Nanobody swaps at a coral thioredoxin interface

The starting design is a nanobody that rests its CDR2 loop and neighbouring framework against the N-terminal strand and helix of its target, thioredoxin from Acroporidae.

Target sequence: MLEFEGSEKEYEHILKSYPDKLLVIDFFAEWCGPCRHMKPCLRECDEKYPEIVIVKVDVDANEAVANKENIEVMPTFIFYKNGMKLGEFSGSSKEALMNKIQEFLNDK

Starting nanobody: QVQLQESGGGLVQAGGSLRLSCAASGSLEGMDRMDWDRQAPGKQRELVATILSDGITLYADSVKGRFTISRDNAKNTVYLQMNSLKPEDTAVYYCNAGLYGGGDPKYDYWGQGTQVTVSS

This is the structural model for those sequences.
Amino acid sequence: MLEFEGSEKEYEHILKSYPDKLLVIDFFAEWCGPCRHMKPCLRECDEKYPEIVIVKVDVDANEAVANKENIEVMPTFIFYKNGMKLGEFSGSSKEALMNKIQEFLNDK
Amino acid sequence: QVQLQESGGGLVQAGGSLRLSCAASGSLEGMDRMDWDRQAPGKQRELVATILSDGITLYADSVKGRFTISRDNAKNTVYLQMNSLKPEDTAVYYCNAGLYGGGDPKYDYWGQGTQVTVSS
């Protein structure tokens, strides 16, 4: 899992840097209990699906990026492929996250 | 067109340091992304560090603060400085290069890997 810290412009560059991968952008905060509970599931997904790249974004360190993505609830997972947003999911359901990953990996 | 060759691996005690090099035989111009991946025995390949053409770097949480990726365009070489090495860093380390907006295997280049072994 990669940790991002940077500008909005640098974030947009990362979104395009893995075009054949499903990017899973995890918006989190250190004070967010549900975010911490999802960490084992994220690690499992990262190991299980070589076709994904998980990028973690701390909203307190990346206010411009969090505002760009209109993050209001944490954790929020945003899915990108080829620089295009496929969808998003907010919450701490491990099953829902894995279902979204599988759905978007099968989406061409 | 481009061949990648990793070097600098070896055996080191825990807490030690190594510097990996990835030399390209052709121009890295047009290569937007350079990665270091690693594969431990019996595990999937793990993305460890990324450097982009604009100088942005990203690291896996397992190595952040210990590893530094850098790029010398004059030498067509990418480096991975590995400090505070742990036994769990034991793996074959691979260099990978990709084009901007590319992920087609035709545009992704991989080296043969270099072994890093960290003893306790």

Numbering runs sequentially along each chain, without an antibody scheme. All structures and outcomes here are computed, and none has been checked by experiment.

The binder's L52, I56 and L58 cover a largely hydrophobic patch around target L2, F4 and I14. Nearby, binder T50 hydrogen bonds to target Y18, binder D32 and D54 to target H13, and binder R33 to the backbone of target S17. Binder Y59 and D61 form backbone hydrogen bonds with target E3 and M1, while CDR3 leans on target H13 and K16 through its Y100. Each mutant is compared with the template, the best design so far, and every swap is in the binder.

What happens with L52V and L58M in CDR2?

Prediction: Computed binding stays about level. The shorter valine keeps target H13 and S17 but loses I14, while methionine covers target L2, F4 and I14 as leucine does. Binder D32 gains a hydrogen bond to target S17. The template is unchanged.

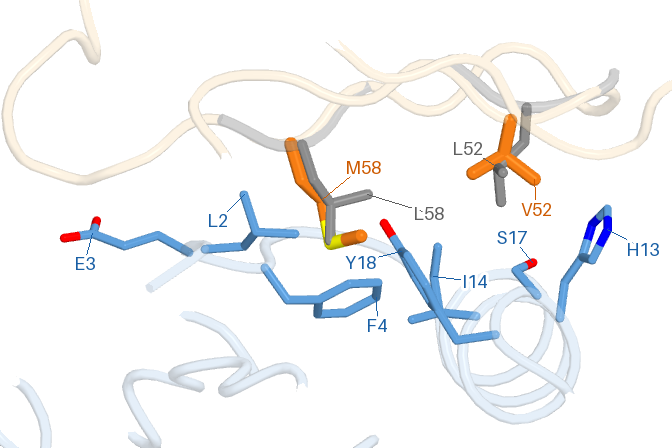
L52V and L58M are shown near target L2, F4, H13 and I14, with old side chains gray, new ones orange and target residues blue. Each close-up shows one of several predicted models, with close polar atoms joined by dashes; the text goes by what most predictions agree on, which may be fewer bonds.

How does a mutant with T50H and I56R in CDR2 fare?

Prediction: Computed binding goes down sharply. In the template, T50 bonds to target Y18 and I56 lies against target F4, E10 and I14. The mutant cannot be placed reliably, perhaps because larger polar side chains crowd this patch.

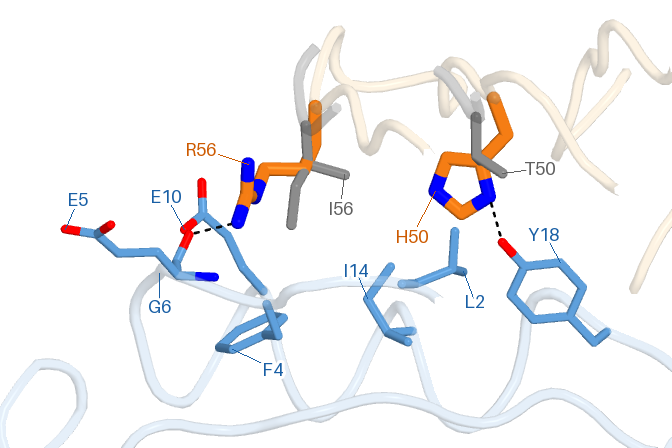
T50H and I56R appear with target F4, E10, I14 and Y18.

What follows from T50F, L52T and D54H in CDR2, plus G103V in CDR3?

Prediction: Computed binding drops a long way, leaving no trustworthy pose. Phenylalanine lacks the hydroxyl that bonds to target Y18, threonine offers target I14 less hydrophobic surface, and histidine replaces an acidic partner of target H13. Any of these could hurt. Binder G103 has no stable contact to lose.

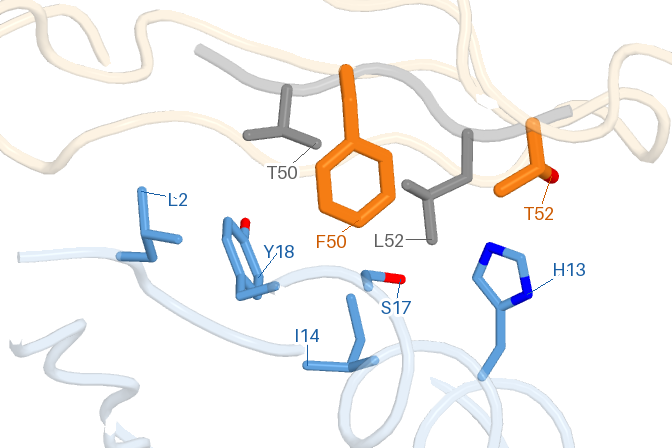
T50F and L52T are drawn beside target H13, I14, S17 and Y18.

What about D54T with G103N?

Prediction: Computed binding goes down, and the mutant's placement is uncertain. Threonine may be a poorer partner than aspartate for target H13, though replacing a flexible CDR3 glycine could also matter.

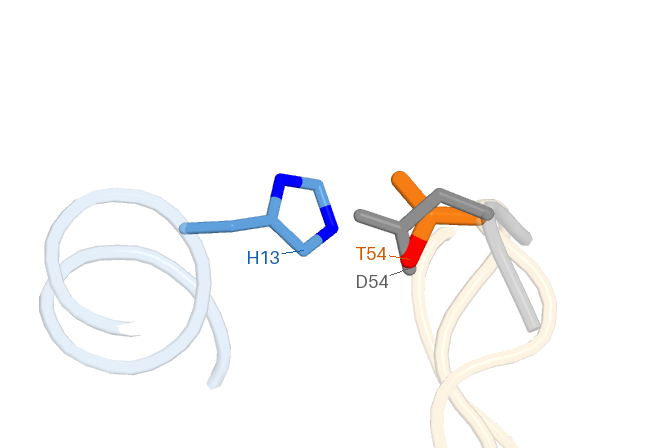
D54T is shown next to target H13.

How do L58A in CDR2 and G102R in CDR3 affect the design?

Prediction: They send computed binding far down, with no dependable pose. Binder L58 rests on target L2, F4 and I14, whereas G102 has no lasting contact. Alanine probably leaves a gap over the hydrophobic patch, but its effect is not separated from arginine's.

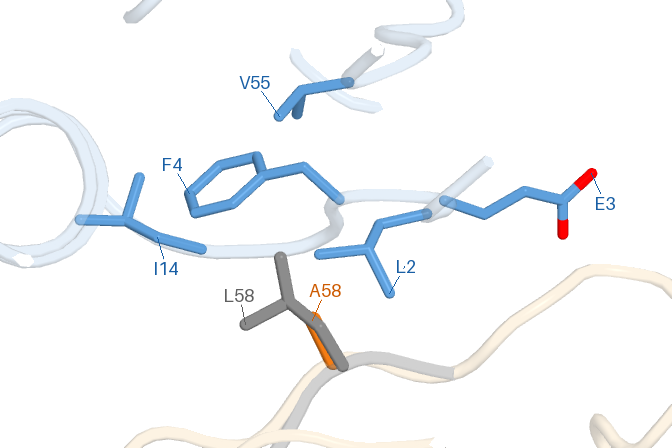
L58A appears among target L2, F4, I14 and V55.

What does pairing I56T with the CDR3 swap D104G do?

Prediction: Computed binding holds roughly steady, so the template stays. Threonine, branched like isoleucine, still meets target E10 and I14 but no longer reaches F4. Binder position 104 has no consistent contact either way.

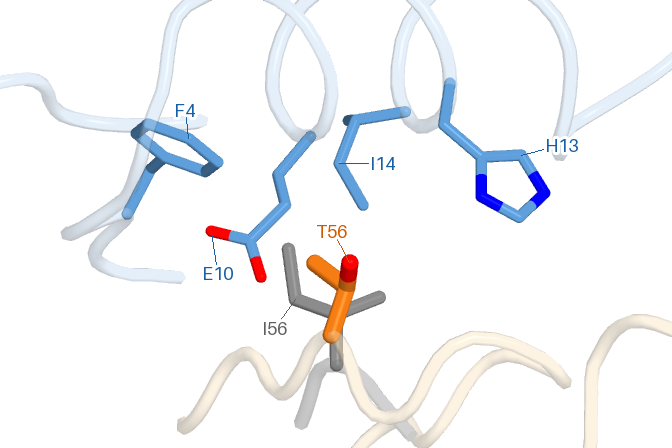
I56T is drawn with target F4, E10, H13 and I14.

And D104P alone?

Prediction: Down goes computed binding, and no reliable pose emerges. Since binder D104 has no steady partner on the target, contacts do not explain the loss. Proline may restrict this version of CDR3 unfavorably.

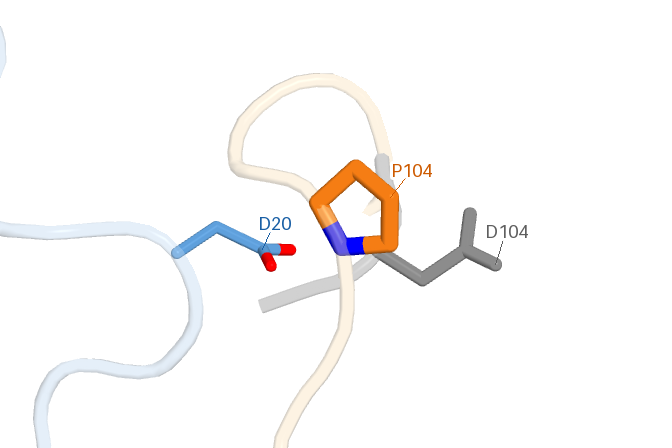
D104P is shown near target D20.

What happens when I56T comes with G101L in CDR3?

Prediction: Computed binding goes up, and this mutant becomes the template. T56 again keeps target E10 and I14 while losing F4, and binder position 101 has no stable contact before or after. The contacts leave the gain unexplained. As the earlier I56T mutant is level, an effect of leucine on loop shape is plausible.

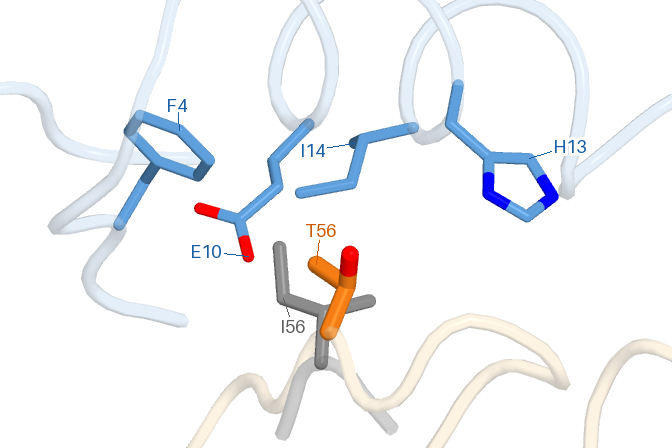
I56T appears beside target F4, E10, H13 and I14.

How does the template respond to S53D in CDR2 and Y100F in CDR3?

Prediction: Computed binding falls steeply, and the pose becomes uncertain. In this template S53 only grazes target H13, and binder Y100 no longer has a steady contact. Another negative charge beside binder D54 may be unfavorable, but neither swap is tested separately here.

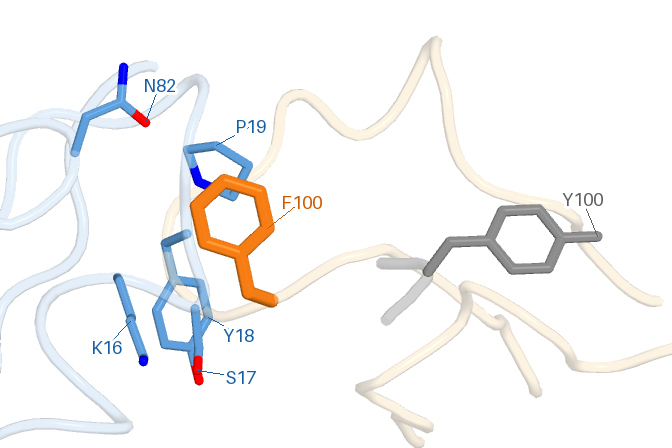
Y100F is overlaid on the template's pose near target K16, S17, P19 and N82.

What comes of R33S, L52D, S53K and L99F, spread across the three CDRs?

Prediction: Computed binding goes far down, with no credible placement. In the template, R33 holds target S17 and Y18, L52 covers target H13, I14 and S17, and L99 touches target S17 and P19. Shortening the arginine or putting charge against the helix could each be costly.

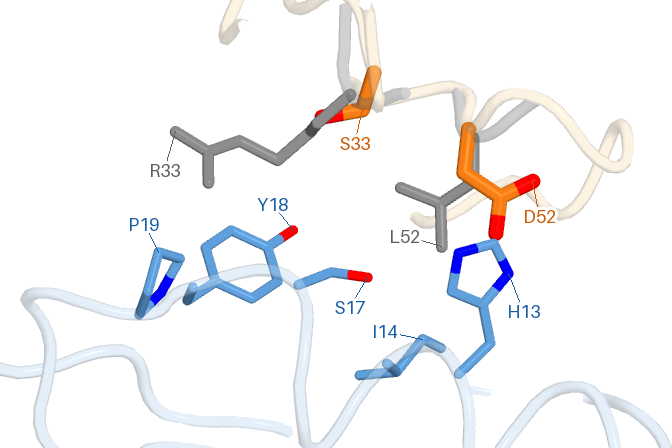
R33S and L52D are overlaid on the template's pose beside target H13, I14, S17 and Y18.

What do M31I in CDR1 and G98V, D104P and K106T in CDR3 do together?

Prediction: Computed binding rises, and all four swaps enter the template. None of the old residues has a steady contact. Now T106 lies against target P19 and D20, hydrogen bonding to D20 through both backbone and side chain, and P104 brushes target P19, D20 and N82. Binder Y100 gains contact with target P19, and binder D32 a hydrogen bond to target S17, while I31 and V98 in the binder remain without stable partners.

The new hold on the target's loop probably helps, although no single swap can be credited. D104P lowers computed binding alone in the starting design, so its cost is apparently outweighed or depends on its neighbours.

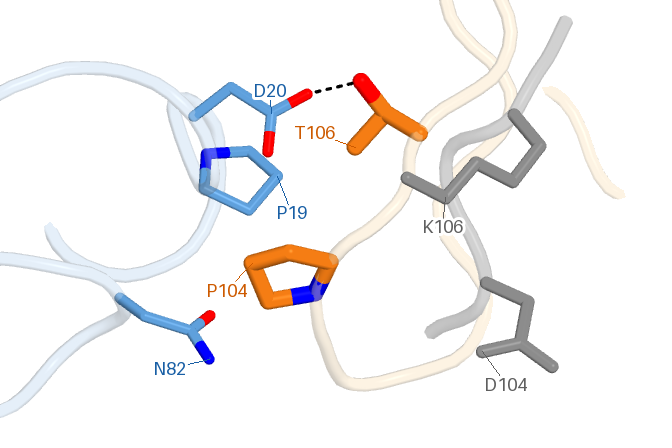
D104P and K106T are shown with target P19, D20 and N82.

Where do T56V, L58F, Y100S and T106H lead?

Prediction: To a large fall in computed binding and an unresolved pose. The swaps replace the side chains that hydrogen bond to target N82 (binder Y100) and D20 (binder T106). Phenylalanine may also be too bulky against target L2, F4, I14 and Y18, whereas valine is about the size of the threonine it replaces.

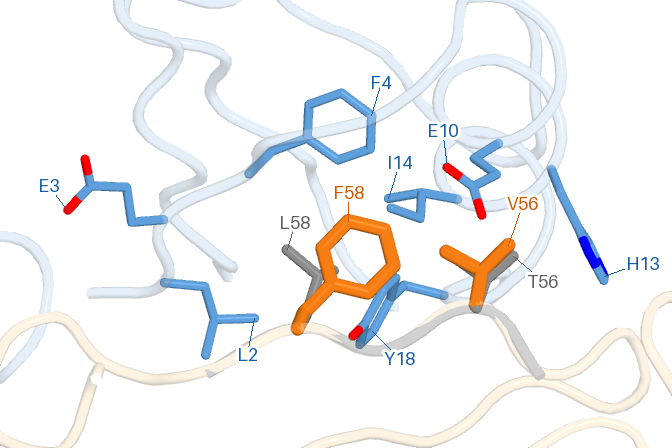
T56V and L58F are overlaid on the template's pose near target L2, F4, E10 and I14.

What does Y100F do by itself?

Prediction: Computed binding goes up, and the swap is kept. Without its hydroxyl, the ring gives up a hydrogen bond to target N82 but stays on P19 and adds S17. Binder P104 settles onto target P19, while binder D32 loses its bonds to target H13 and S17. Closer nonpolar packing seems to outweigh those losses. The earlier drop with Y100F may therefore reflect S53D or the different CDR3.

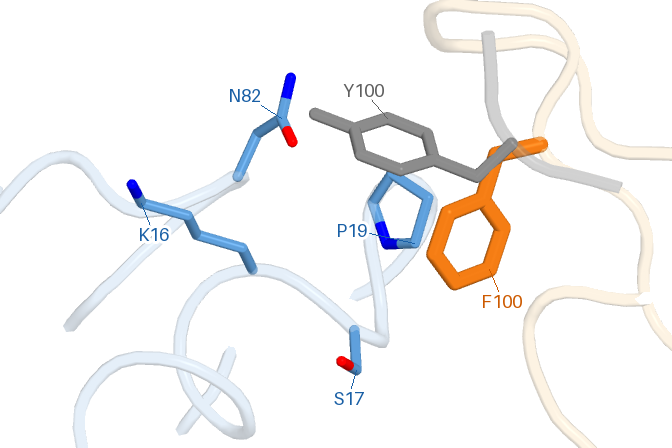
Y100F appears with target K16, S17, P19 and N82.

How does R33I combined with L58V turn out?

Prediction: Computed binding plunges, and the mutant has no reliable pose. Isoleucine cannot reproduce arginine's side-chain hydrogen bond to the backbone of target S17. Valine may also be too short to span target L2, F4, I14, Y18 and V55 as leucine does.

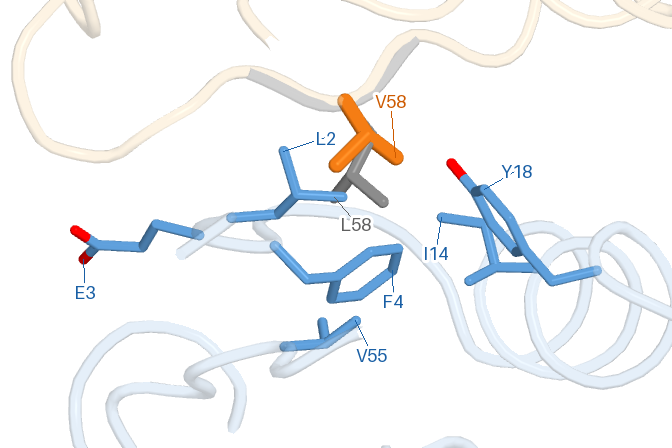
L58V is overlaid on the template's pose among target L2, F4, I14, Y18 and V55.

What is the effect of Y107D in CDR3?

Prediction: Computed binding goes down, although neither residue steadily touches the target. Binder P104 leaves target P19, binder P105 moves onto target P19 and D20, and binder D32 regains its bond to target H13. The shift suggests that tyrosine supports the shape of CDR3.

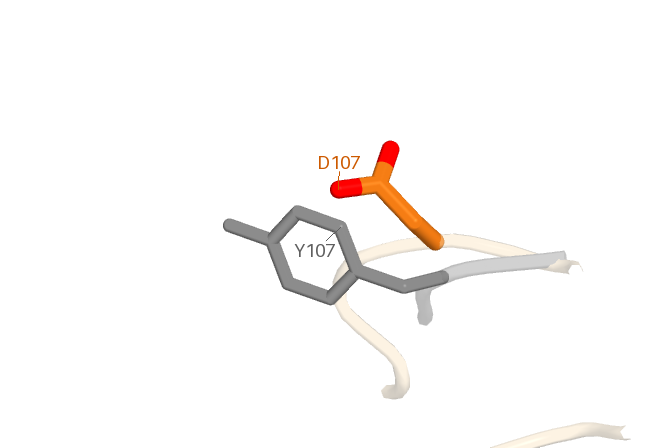
Y107D is shown with no target residue close enough to draw.

What happens with L58I and L99K?

Prediction: Computed binding climbs, making this mutant the template. Isoleucine retains target L2, F4 and I14, trading Y18 and V55 for E3, while binder L47 and T50 close in on target Y18. Binder position 99 has no stable contact before or after. A better hydrophobic fit is a likely reason, though lysine could contribute indirectly.

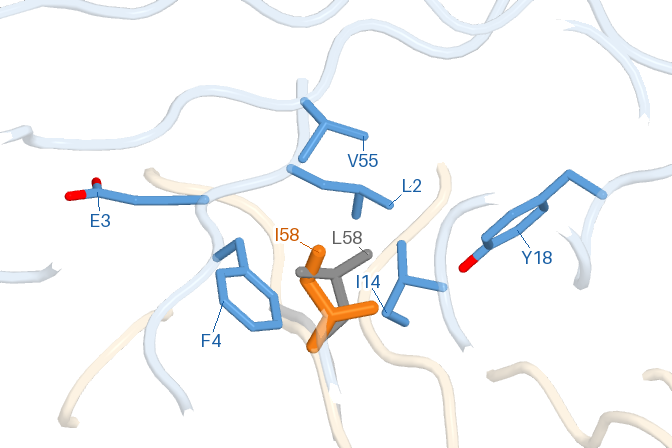
L58I is drawn among target L2, E3, F4, I14 and Y18.

How do T50Y and I58Q compare with the template?

Prediction: Computed binding goes down heavily, and the nanobody adopts a different pose. Binder position 50 leaves target Y18 for N82 and M84, and position 58 leaves target L2, E3, F4 and I14 for M84. A bulky ring and a polar amide probably suit the original site poorly.

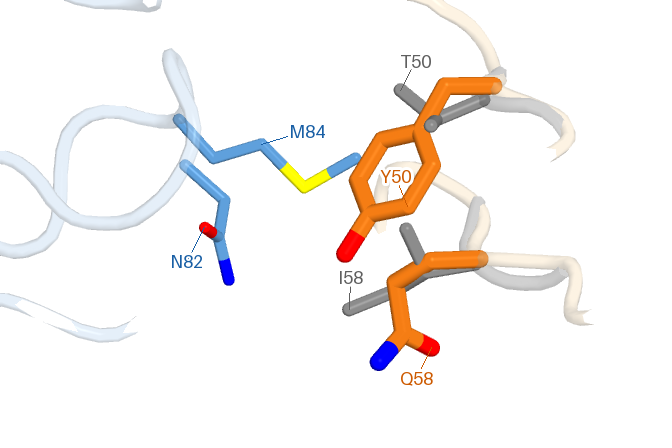
T50Y and I58Q appear near target N82 and M84, with the template overlaid on the new pose.

What results from I58A with P105N in CDR3?

Prediction: Computed binding declines. Alanine reaches only target L2, giving up E3, F4 and I14. Binder L47 and T50 lose their packing against target Y18, as does binder P104 against target P19. Binder position 105 has no steady contact either way, so the small alanine is the more visible suspect, though removing proline may loosen CDR3.

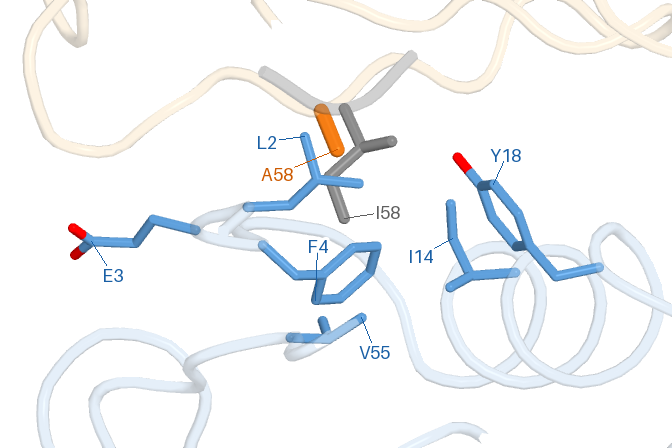
I58A is shown with target L2, E3, F4, I14 and Y18.

The best design overall is the template that gains L58I and L99K, with computed binding far above the start. It carries M31I, I56T, L58I, G98V, L99K, Y100F, G101L, D104P and K106T.

Final nanobody: QVQLQESGGGLVQAGGSLRLSCAASGSLEGIDRMDWDRQAPGKQRELVATILSDGTTIYADSVKGRFTISRDNAKNTVYLQMNSLKPEDTAVYYCNAVKFLGGPPTYDYWGQGTQVTVSS

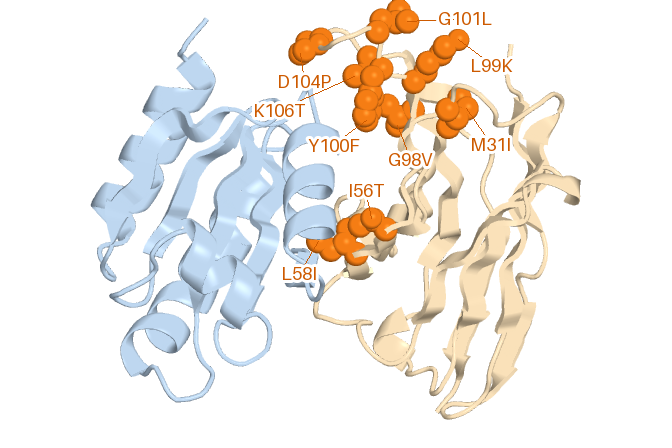
The final complex shows the target in pale blue and the binder in pale orange, with side chains that differ from the start as orange spheres.

On this target, the predictions favor a medium-sized hydrophobic side chain at binder position 58, covering target L2, F4 and I14. Isoleucine appears in the best design, and leucine and methionine also fit. Around it, they favor a small hydroxyl-bearing T50 for target Y18, leucine or valine at 52 against the helix, and threonine or isoleucine at 56 for target E10 and I14. The best design also keeps R33 for target S17 and Y18, D54 for target H13, the backbone bonds of Y59 and D61 to the target's N-terminus, and K64 in salt bridges with target E3 and E5.

In CDR3, the favored combination sets nonpolar F100 and P104 on target P19 and lets T106 hydrogen bond to target D20, with binder Y107 retained despite having no steady contact. The predictions disfavor mutants with rings at binder position 50, with alanine, valine, phenylalanine or glutamine at 58, with new charges at 52, 53 or 56, or without R33. Most of these warnings come from combined swaps, so they apply more firmly to the combinations than to any one residue.